Substitutions in a nanobody against the ArsR regulator

A histidine at the end of a helix, just where the chain turns into a polar loop, marks the site considered here on the regulatory protein ArsR from Caldicellulosiruptor. The binder is a nanobody (VHH). All the structures are models, so every effect on binding should be read as a prediction, not a measurement.

Target sequence: MTRLNEILYALSDTTRLRILNILAHREQNVSSLVHLIQESQPKVSRHLAYLKNVGLIEARNHAQKRIYSIKEDVFEKYPFLKALIQDLAKVDIFANDLRLLSSLS

Starting nanobody: QLQLQESGPGLVKPSETLSLTCTVSGGFVGGLAALWSWIRQPPGKGLEWIGHIGYLDKTKYNPSLENRVTISVDTSKNQFSLKLSSVTAADTAVYYCARAHQIGRDPYYFDYRGQGTLVTVSS

Predicted structure:
Amino acid sequence: MTRLNEILYALSDTTRLRILNILAHREQNVSSLVHLIQESQPKVSRHLAYLKNVGLIEARNHAQKRIYSIKEDVFEKYPFLKALIQDLAKVDIFANDLRLLSSLS
Amino acid sequence: QLQLQESGPGLVKPSETLSLTCTVSGGFVGGLAALWSWIRQPPGKGLEWIGHIGYLDKTKYNPSLENRVTISVDTSKNQFSLKLSSVTAADTAVYYCARAHQIGRDPYYFDYRGQGTLVTVSS
């Protein structure tokens, strides 16, 4: 219950929603997220730390880069997050993020 | 530790549907931005990517196979599956399930693969 409130508060910020939406579709390092979101690296890094601390995302090292992804079981534990991200595709700012991500084939 | 294990019939008759299941343990098949993939290696040939299913059940298939391939996920069993219809002898191969990733604009890379299962298409 306390955990749910923390998750809902984390979702109340547009930049964090953009980060979550992007990561739900493709893993990223910080520089890739900065490029997609067009915000400063310190701000992106702070949001990543927040999302990680709440337990929505995780990090690992690969090829000497730190890679962020949606935490493995979060959609199983919180099915509403899957539905939320699906609905974000209908909102212009989030749809535009996915369009840019798709063009990076 | 993530492990993947292929299962299914080792022999399939021509024109029928090849059906394989990959059981994932030590991890979750749903809710992760990983690409749950099928690849195969025909005898004496290189590896051929068949396709994958990703987050929100988004699929992508090898264009040479796409009209015969279905990949799906069963999150309740922590499994994903391959169906390849209308098989011929050319579909005889060792089939592997695998987990792949794509970071930003990088090429796909695989971090885990099953042991493989031989499927023979024969009368």
């Amino acid at each position: 219950m306390t955990r749910l409130n923390e998750i809902l508060y984390a979702l109340s910020d547009t930049t964090r929603l953009r980060i979550l939406n992007i990561l739900a579709h493709r893993e990223q390092n910080v520089s890739s997220l900065v490029h997609l979101i067009q915000e400063s690296q310190p701000k992106v890094s702070r949001h990543l730390a927040y999302l990680k601390n709440v337990g929505l995302i995780e990090a690992r090292n690969h090829a000497q880069k730190r890679i962020y992804s949606i935490k493995e079981d979060v959609f199983e534990k919180y099915p509403f997050l899957k539905a939320l991200i699906q609905d974000l595709a209908k909102v212009d700012i989030f749809a535009n993020d996915l369009r840019l991500l798709s063009s990076l084939s | 530790q993530l492990q993947l294990q292929e299962s299914g019939p080792g022999l399939v008759k021509p024109s029928e549907t090849l059906s394989l299941t990959c059981t994932v343990s030590g991890g979750f098949v749903g809710g992760l931005a990983a690409l749950w993939s099928w690849i195969r290696q025909p005898p004496g040939k290189g590896l051929e990517w068949i396709g994958h299913i990703g987050y929100l059940d988004k699929t992508k298939y090898n264009p040479s196979l796409e009209n015969r391939v279905t990949i799906s996920v069963d999150t309740s069993k922590n499994q994903f599956s391959l169906k390849l219809s209308s098989v011929t002898a050319a579909d005889t191969a060792v089939y592997y399930c695998a987990r792949a990733h794509q970071i930003g604009r990088d090429p796909y890379y695989f971090d885990y693969r099953g042991q493989g299962t031989l499927v023979t298409v024969s009368s």

Numbering runs sequentially along each chain and follows no antibody scheme. The histidine is the target's H25. In the starting model, the nanobody's CDR2 lies against it and the helical target residues A24, F75, K82, I85 and Q86. CDR1 reaches the target's E72 and E76, while CDR3 follows the target loop from R26 to Q28 and meets R60, H62 and I67 on the adjoining strands. Each design is made from, and compared with, the best one so far, called the baseline.

G30N, in CDR1, is predicted to be neutral. The glycine has no steady partner, whereas the asparagine forms a hydrogen bond to the target's K82. That bond may only just repay the cost of taking water away from the polar groups involved. The starting design remains the baseline.

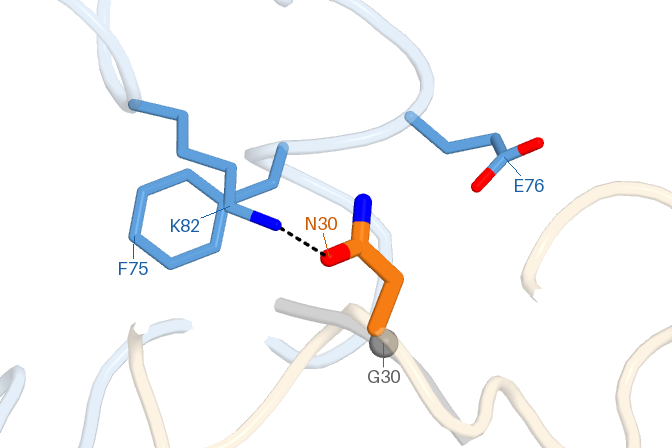
G30N near target F75, E76 and K82, with the old side chain in gray, the new one in orange and target residues in blue. Only one of the repeated predictions is pictured each time, with dashes for its possible hydrogen bonds; the text counts only contacts that most of the models share.

With Q102K in CDR3, predicted binding is weaker. The glutamine rests against the target's R26, and the lysine design has no reliable placement from which to read contacts. Repulsion between lysine and arginine is a plausible cause, as is loss of the amide. Q102 stays.

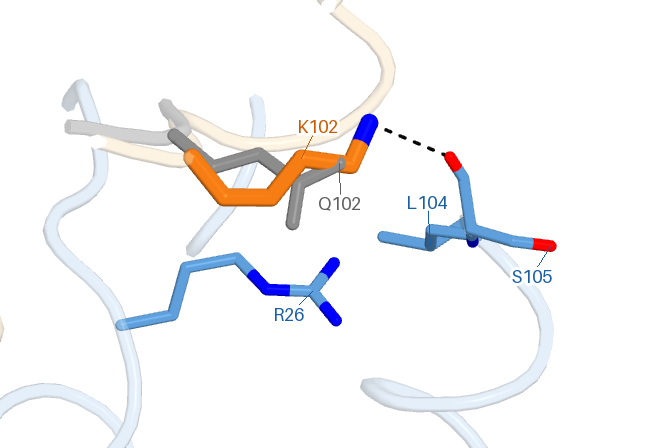
Q102K beside target R26, L104 and S105.

R105G, further along CDR3, is predicted to be beneficial. The arginine lies against the target's L104, while the glycine only grazes that residue, R26 and S105. Since giving up a contact helps, the long cationic side chain probably costs more near the target's R26 than its packing returns, though the loop may also profit from glycine's flexibility. This design becomes the baseline.

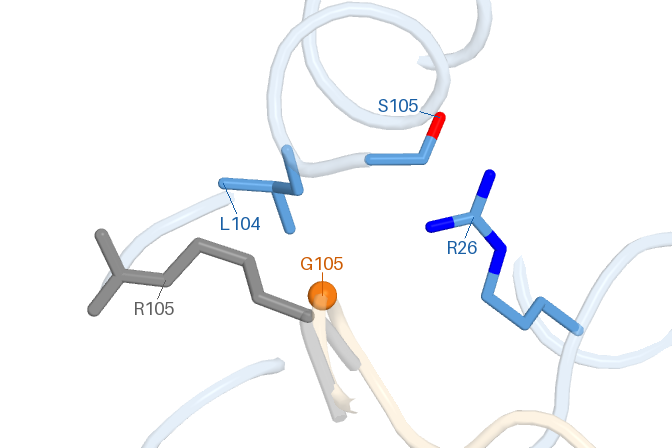
R105G with target R26, L104 and S105.

The CDR1 substitution A33M is predicted to be deleterious. The alanine lightly brushes the target stretch from L23 to E27, and with methionine the binding mode becomes uncertain. Light contact need not mean spare room: a methyl group may be about all that fits so close to this stretch. The alanine is retained.

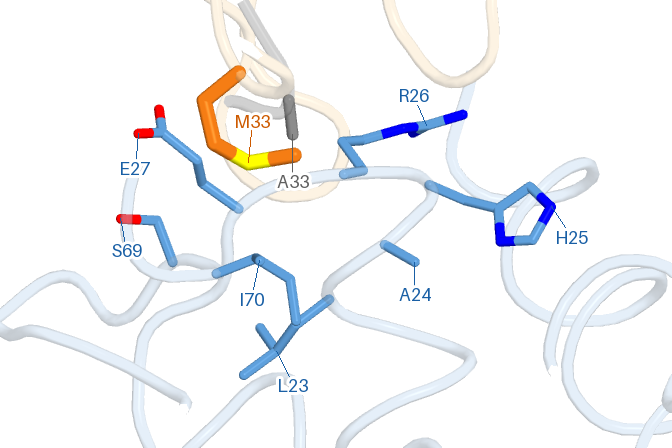
A33M alongside target L23 to E27, S69 and I70.

G104D, in CDR3, makes predicted binding much weaker. The glycine works through its main chain, hydrogen bonding to the target's R26 and to the backbone of E27. The aspartate design cannot be placed with confidence. A side chain probably obstructs this close approach, and a negative charge near the target's E27 may add to the penalty. The baseline keeps G104.

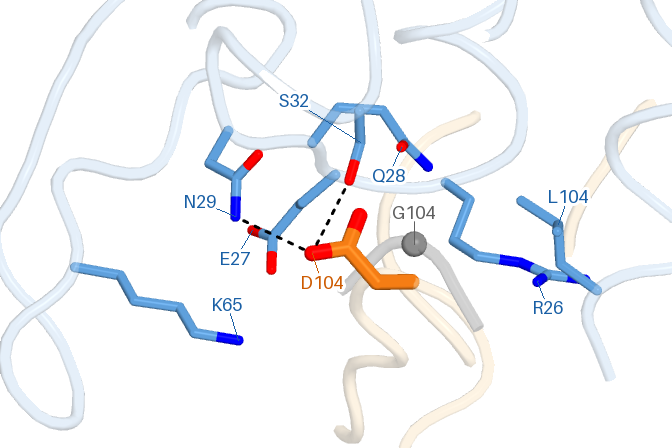
G104D among target residues including R26, E27, Q28 and N29.

Predicted binding is weaker with G105K, at the neighbouring CDR3 position. Where glycine skims the target's R26, L104 and S105, lysine yields no dependable model of the complex. Both lysine and arginine fare worse than glycine here, which suggests that length or positive charge is unwelcome without telling us which. G105 is kept.

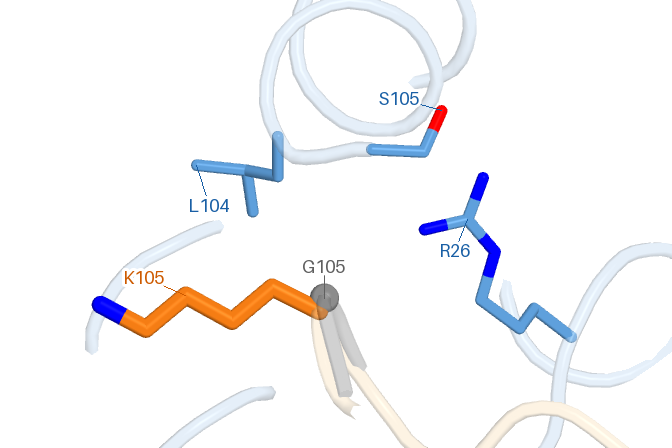
G105K near target R26, L104 and S105.

Q102N shortens a CDR3 side chain by one methylene and is predicted to be strongly deleterious. In the current baseline the glutamine both packs against the target's R26 and hydrogen bonds to it; the asparagine design finds no convincing pose. Taken with the lysine result, this suggests that the position needs an amide held at glutamine's reach. The substitution is dropped.

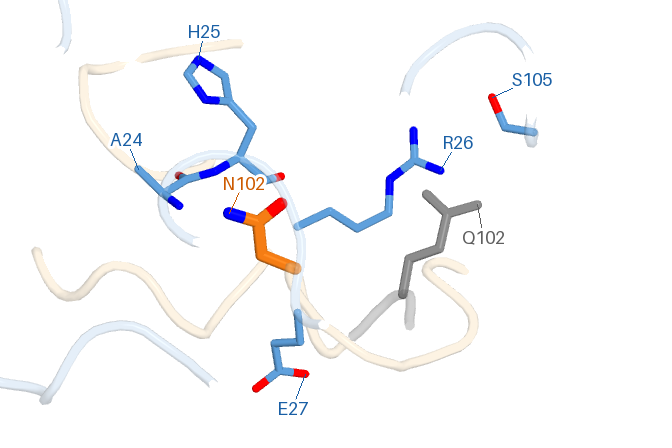
Q102N, laid onto the earlier design's pose, with target A24 to E27 and S105.

F28L, in CDR1, leaves predicted binding about the same. The phenylalanine lies against the target's E76 in this baseline, while the leucine rests on E72 and makes a backbone hydrogen bond to it. One set of contacts with this acidic surface seems about as good as the other, so the aromatic ring appears dispensable. The baseline is unchanged and keeps F28.

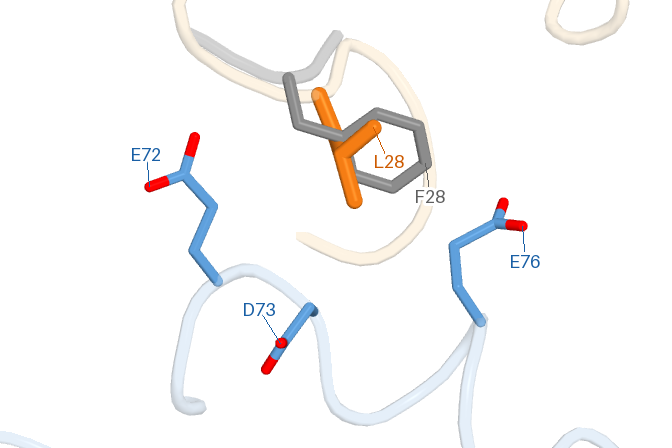
F28L facing target E72, D73 and E76.

Y55F removes a hydroxyl from CDR2, and predicted binding is stronger. The baseline tyrosine contacts the target's A24 and H25; phenylalanine keeps these and also reaches F75 and I85. Tyrosine touches those same residues in the starting model, so reach is unlikely to be the whole explanation. More probably, this largely nonpolar patch prefers a ring with no hydroxyl to bury. F55 is carried forward.

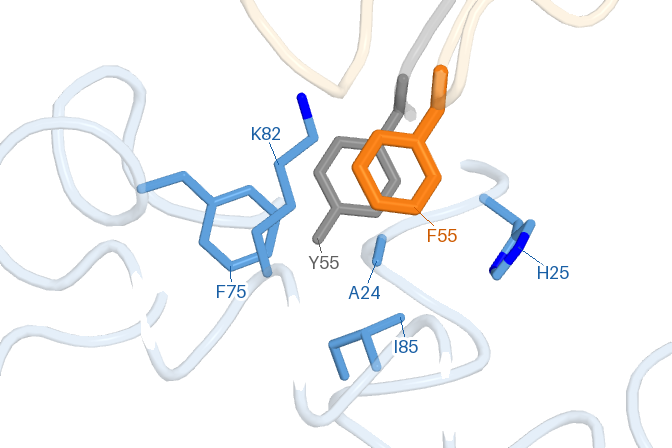
Y55F with target A24, H25, F75, K82 and I85.

At the same position, F55H is predicted to be deleterious. The histidine stays against the target's A24 and H25 and adds a hydrogen bond to the H25 backbone, and the nanobody's L56 now touches H25 too. However, the contacts with the target's F75 and I85 disappear. The new polar bond apparently cannot replace that hydrophobic packing, and phenylalanine stays.

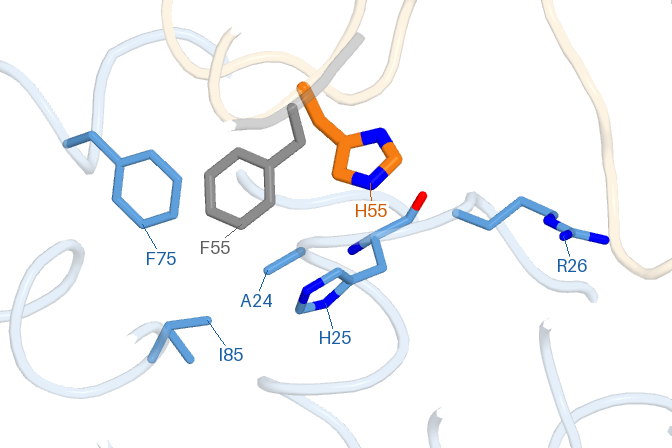
F55H near target A24, H25, R26, F75 and I85.

I103L, in CDR3, gives much weaker predicted binding. The isoleucine sits between the target's loop residues E27 and Q28 and its strand residues H62 and I67. With leucine, no trustworthy pose emerges. These side chains have the same size and similar hydrophobicity, so the likely issue is shape, with the site suiting a branch at the beta carbon. I103 remains.

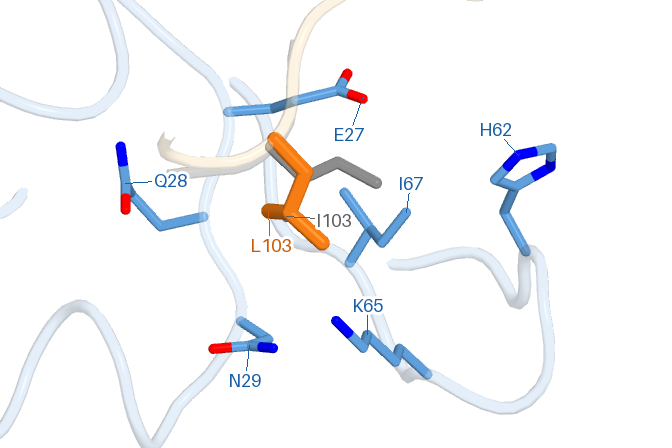
I103L among target E27, Q28, N29, H62, K65 and I67.

The CDR2 substitution L56I is predicted to be deleterious. Leucine lies across the target's K82 and Q86, a helical turn apart, whereas isoleucine touches only Q86. Moving the branch toward the backbone probably draws bulk away from the aliphatic part of the lysine. The choice between these isomers evidently depends on the local surface, and the baseline keeps L56.

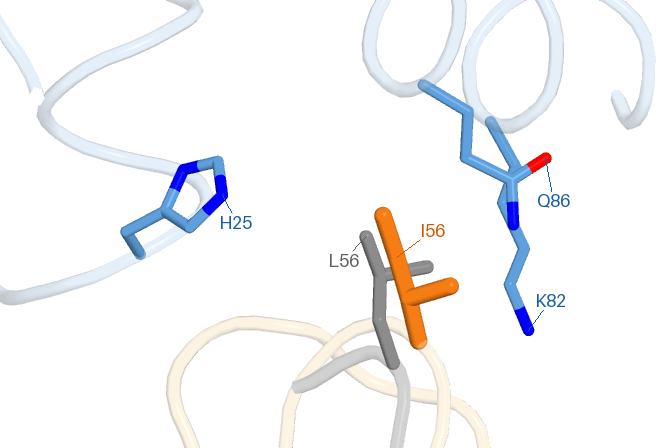
L56I beside target H25, K82 and Q86.

G104Y puts an aromatic ring into CDR3 and is predicted to be strongly deleterious. The glycine's main chain bonds to the target's R26 and E27, while the tyrosine design has no well-defined position on the target. A small acid and a large neutral ring both fare badly, which points to a need for glycine's lack of bulk or its backbone freedom. G104 stays.

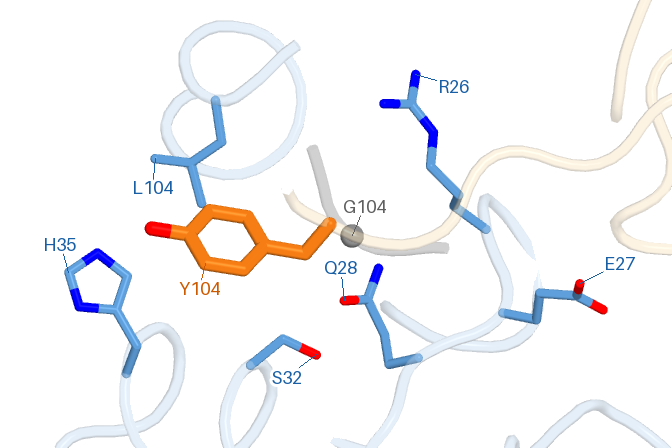
G104Y with target R26, E27, Q28, S32, H35 and L104.

With L32G in CDR1, predicted binding is much stronger. In this baseline the leucine presses on the target's I70 and F75, whereas the glycine makes only a glancing contact with A24. The contacts alone do not explain the gain. The leucine may crowd the interface, or glycine may let CDR1 adopt a more comfortable conformation. This design is the new baseline.

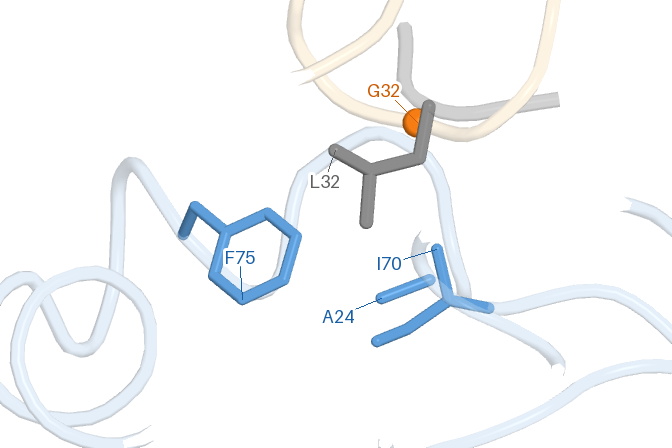
L32G near target A24, I70 and F75.

Y109W, late in CDR3, is predicted to be highly deleterious. The tyrosine hydrogen bonds to the target's R60 and leans on H62; tryptophan keeps only the H62 contact. The effect also spreads along the loop, as the nanobody's I103 loses touch with the target's H62 and its G104 loses the backbone bond to the target's E27. The larger ring, lacking a hydroxyl, seems to unseat its neighbours. Y109 is retained.

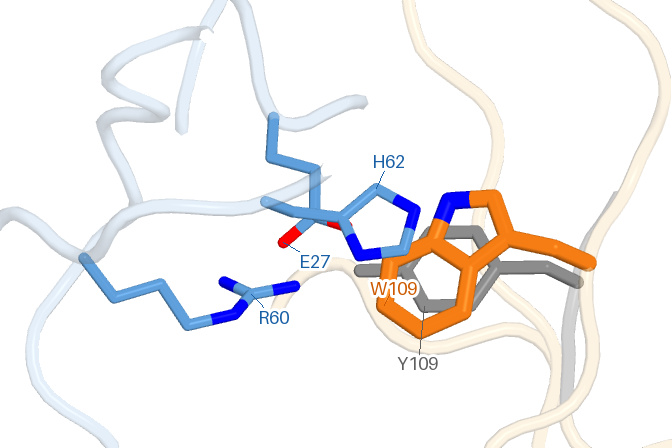
Y109W facing target E27, R60 and H62.

G30N, made in CDR1 of the current baseline, is predicted to be beneficial. The glycine again has no lasting contact, but the asparagine now hydrogen bonds to the target's E76 as well as K82. The same substitution is neutral in the starting design, so its value depends on the background. Nearby G32 may help the loop present the amide, although positions 55 and 105 also differ and the cause is not isolated. N30 joins the baseline.

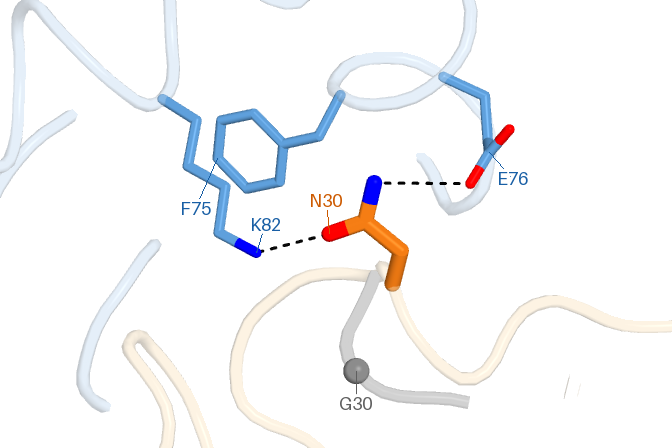
G30N with target F75, E76 and K82.

F55R, in CDR2, makes predicted binding far weaker. The phenylalanine now contacts the target's A24, H25, F75, K82 and I85, while arginine touches A24 and I70. The nanobody's L56 picks up the target's H25, F75 and I85, and its A33 loses contact with the target's R26. The charged group seems to avoid the nonpolar patch, and leucine apparently makes a poor stand-in for the ring. F55 stays.

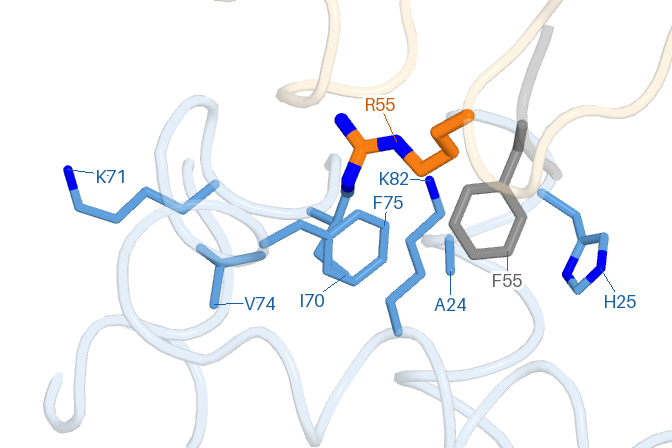
F55R among target residues including A24, H25, I70, F75 and K82.

F55Y restores the starting residue at this position and is predicted to be strongly deleterious. The tyrosine keeps the target's A24, H25, F75 and I85 and loses only K82, a small change in contacts for so large an effect. An unfavourably buried hydroxyl would fit both this result and the earlier gain from Y55F, perhaps with less room to accommodate it in this background. The baseline keeps phenylalanine.

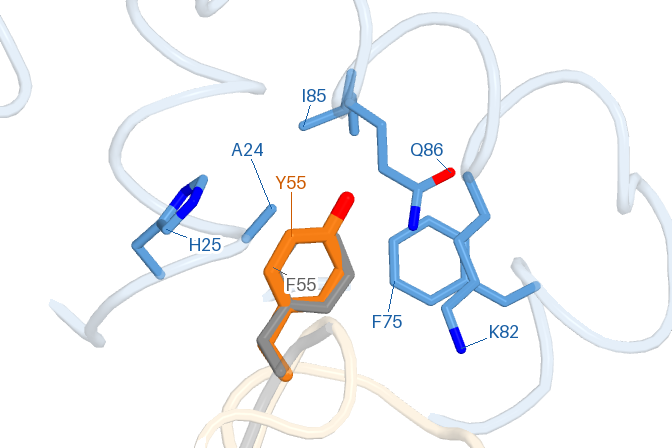
F55Y with target A24, H25, F75, K82, I85 and Q86.

The best design overall combines G30N, L32G, Y55F and R105G. Its predicted binding is much stronger than that of the start, and its interface is modelled with confidence.

Final nanobody: QLQLQESGPGLVKPSETLSLTCTVSGGFVNGGAALWSWIRQPPGKGLEWIGHIGFLDKTKYNPSLENRVTISVDTSKNQFSLKLSSVTAADTAVYYCARAHQIGGDPYYFDYRGQGTLVTVSS

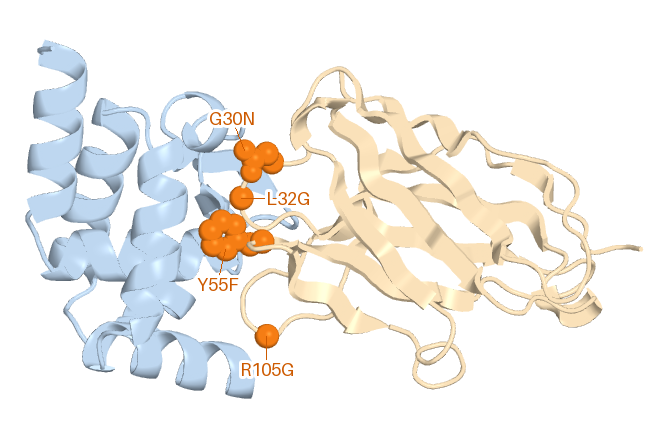
The whole final complex, with the target in pale blue, the binder in pale orange and the side chains that differ from the start as orange spheres.

Against this target, the predictions favor a closely fitted CDR3. They call for glutamine at 102 against the target's R26, isoleucine at 103 between its loop and strands, glycine at 104 for main-chain bonding to R26 and E27, and tyrosine at 109 for R60 and H62. Even conservative replacements at 102, 103 and 109 carry large predicted penalties. In CDR2 they favor phenylalanine at 55 on the nonpolar patch beside the target's H25, with leucine at 56 across K82 and Q86. The final model also has hydrogen bonds from the nanobody's K58 and H101 to the target's H25 and E27, respectively, and a salt bridge from its R99 to the target's E72, though no substitution tests these.

Around that core, the predictions favor small binder residues: glycine at 32 and 105, and alanine at 33. Asparagine at 30 helps in the background where it reaches both E76 and K82 of the target, and position 28 accepts phenylalanine or leucine. The things to avoid are polar or charged groups at 55, a side chain at 104, long cationic residues near the target's R26, and extra bulk at 32 or 33.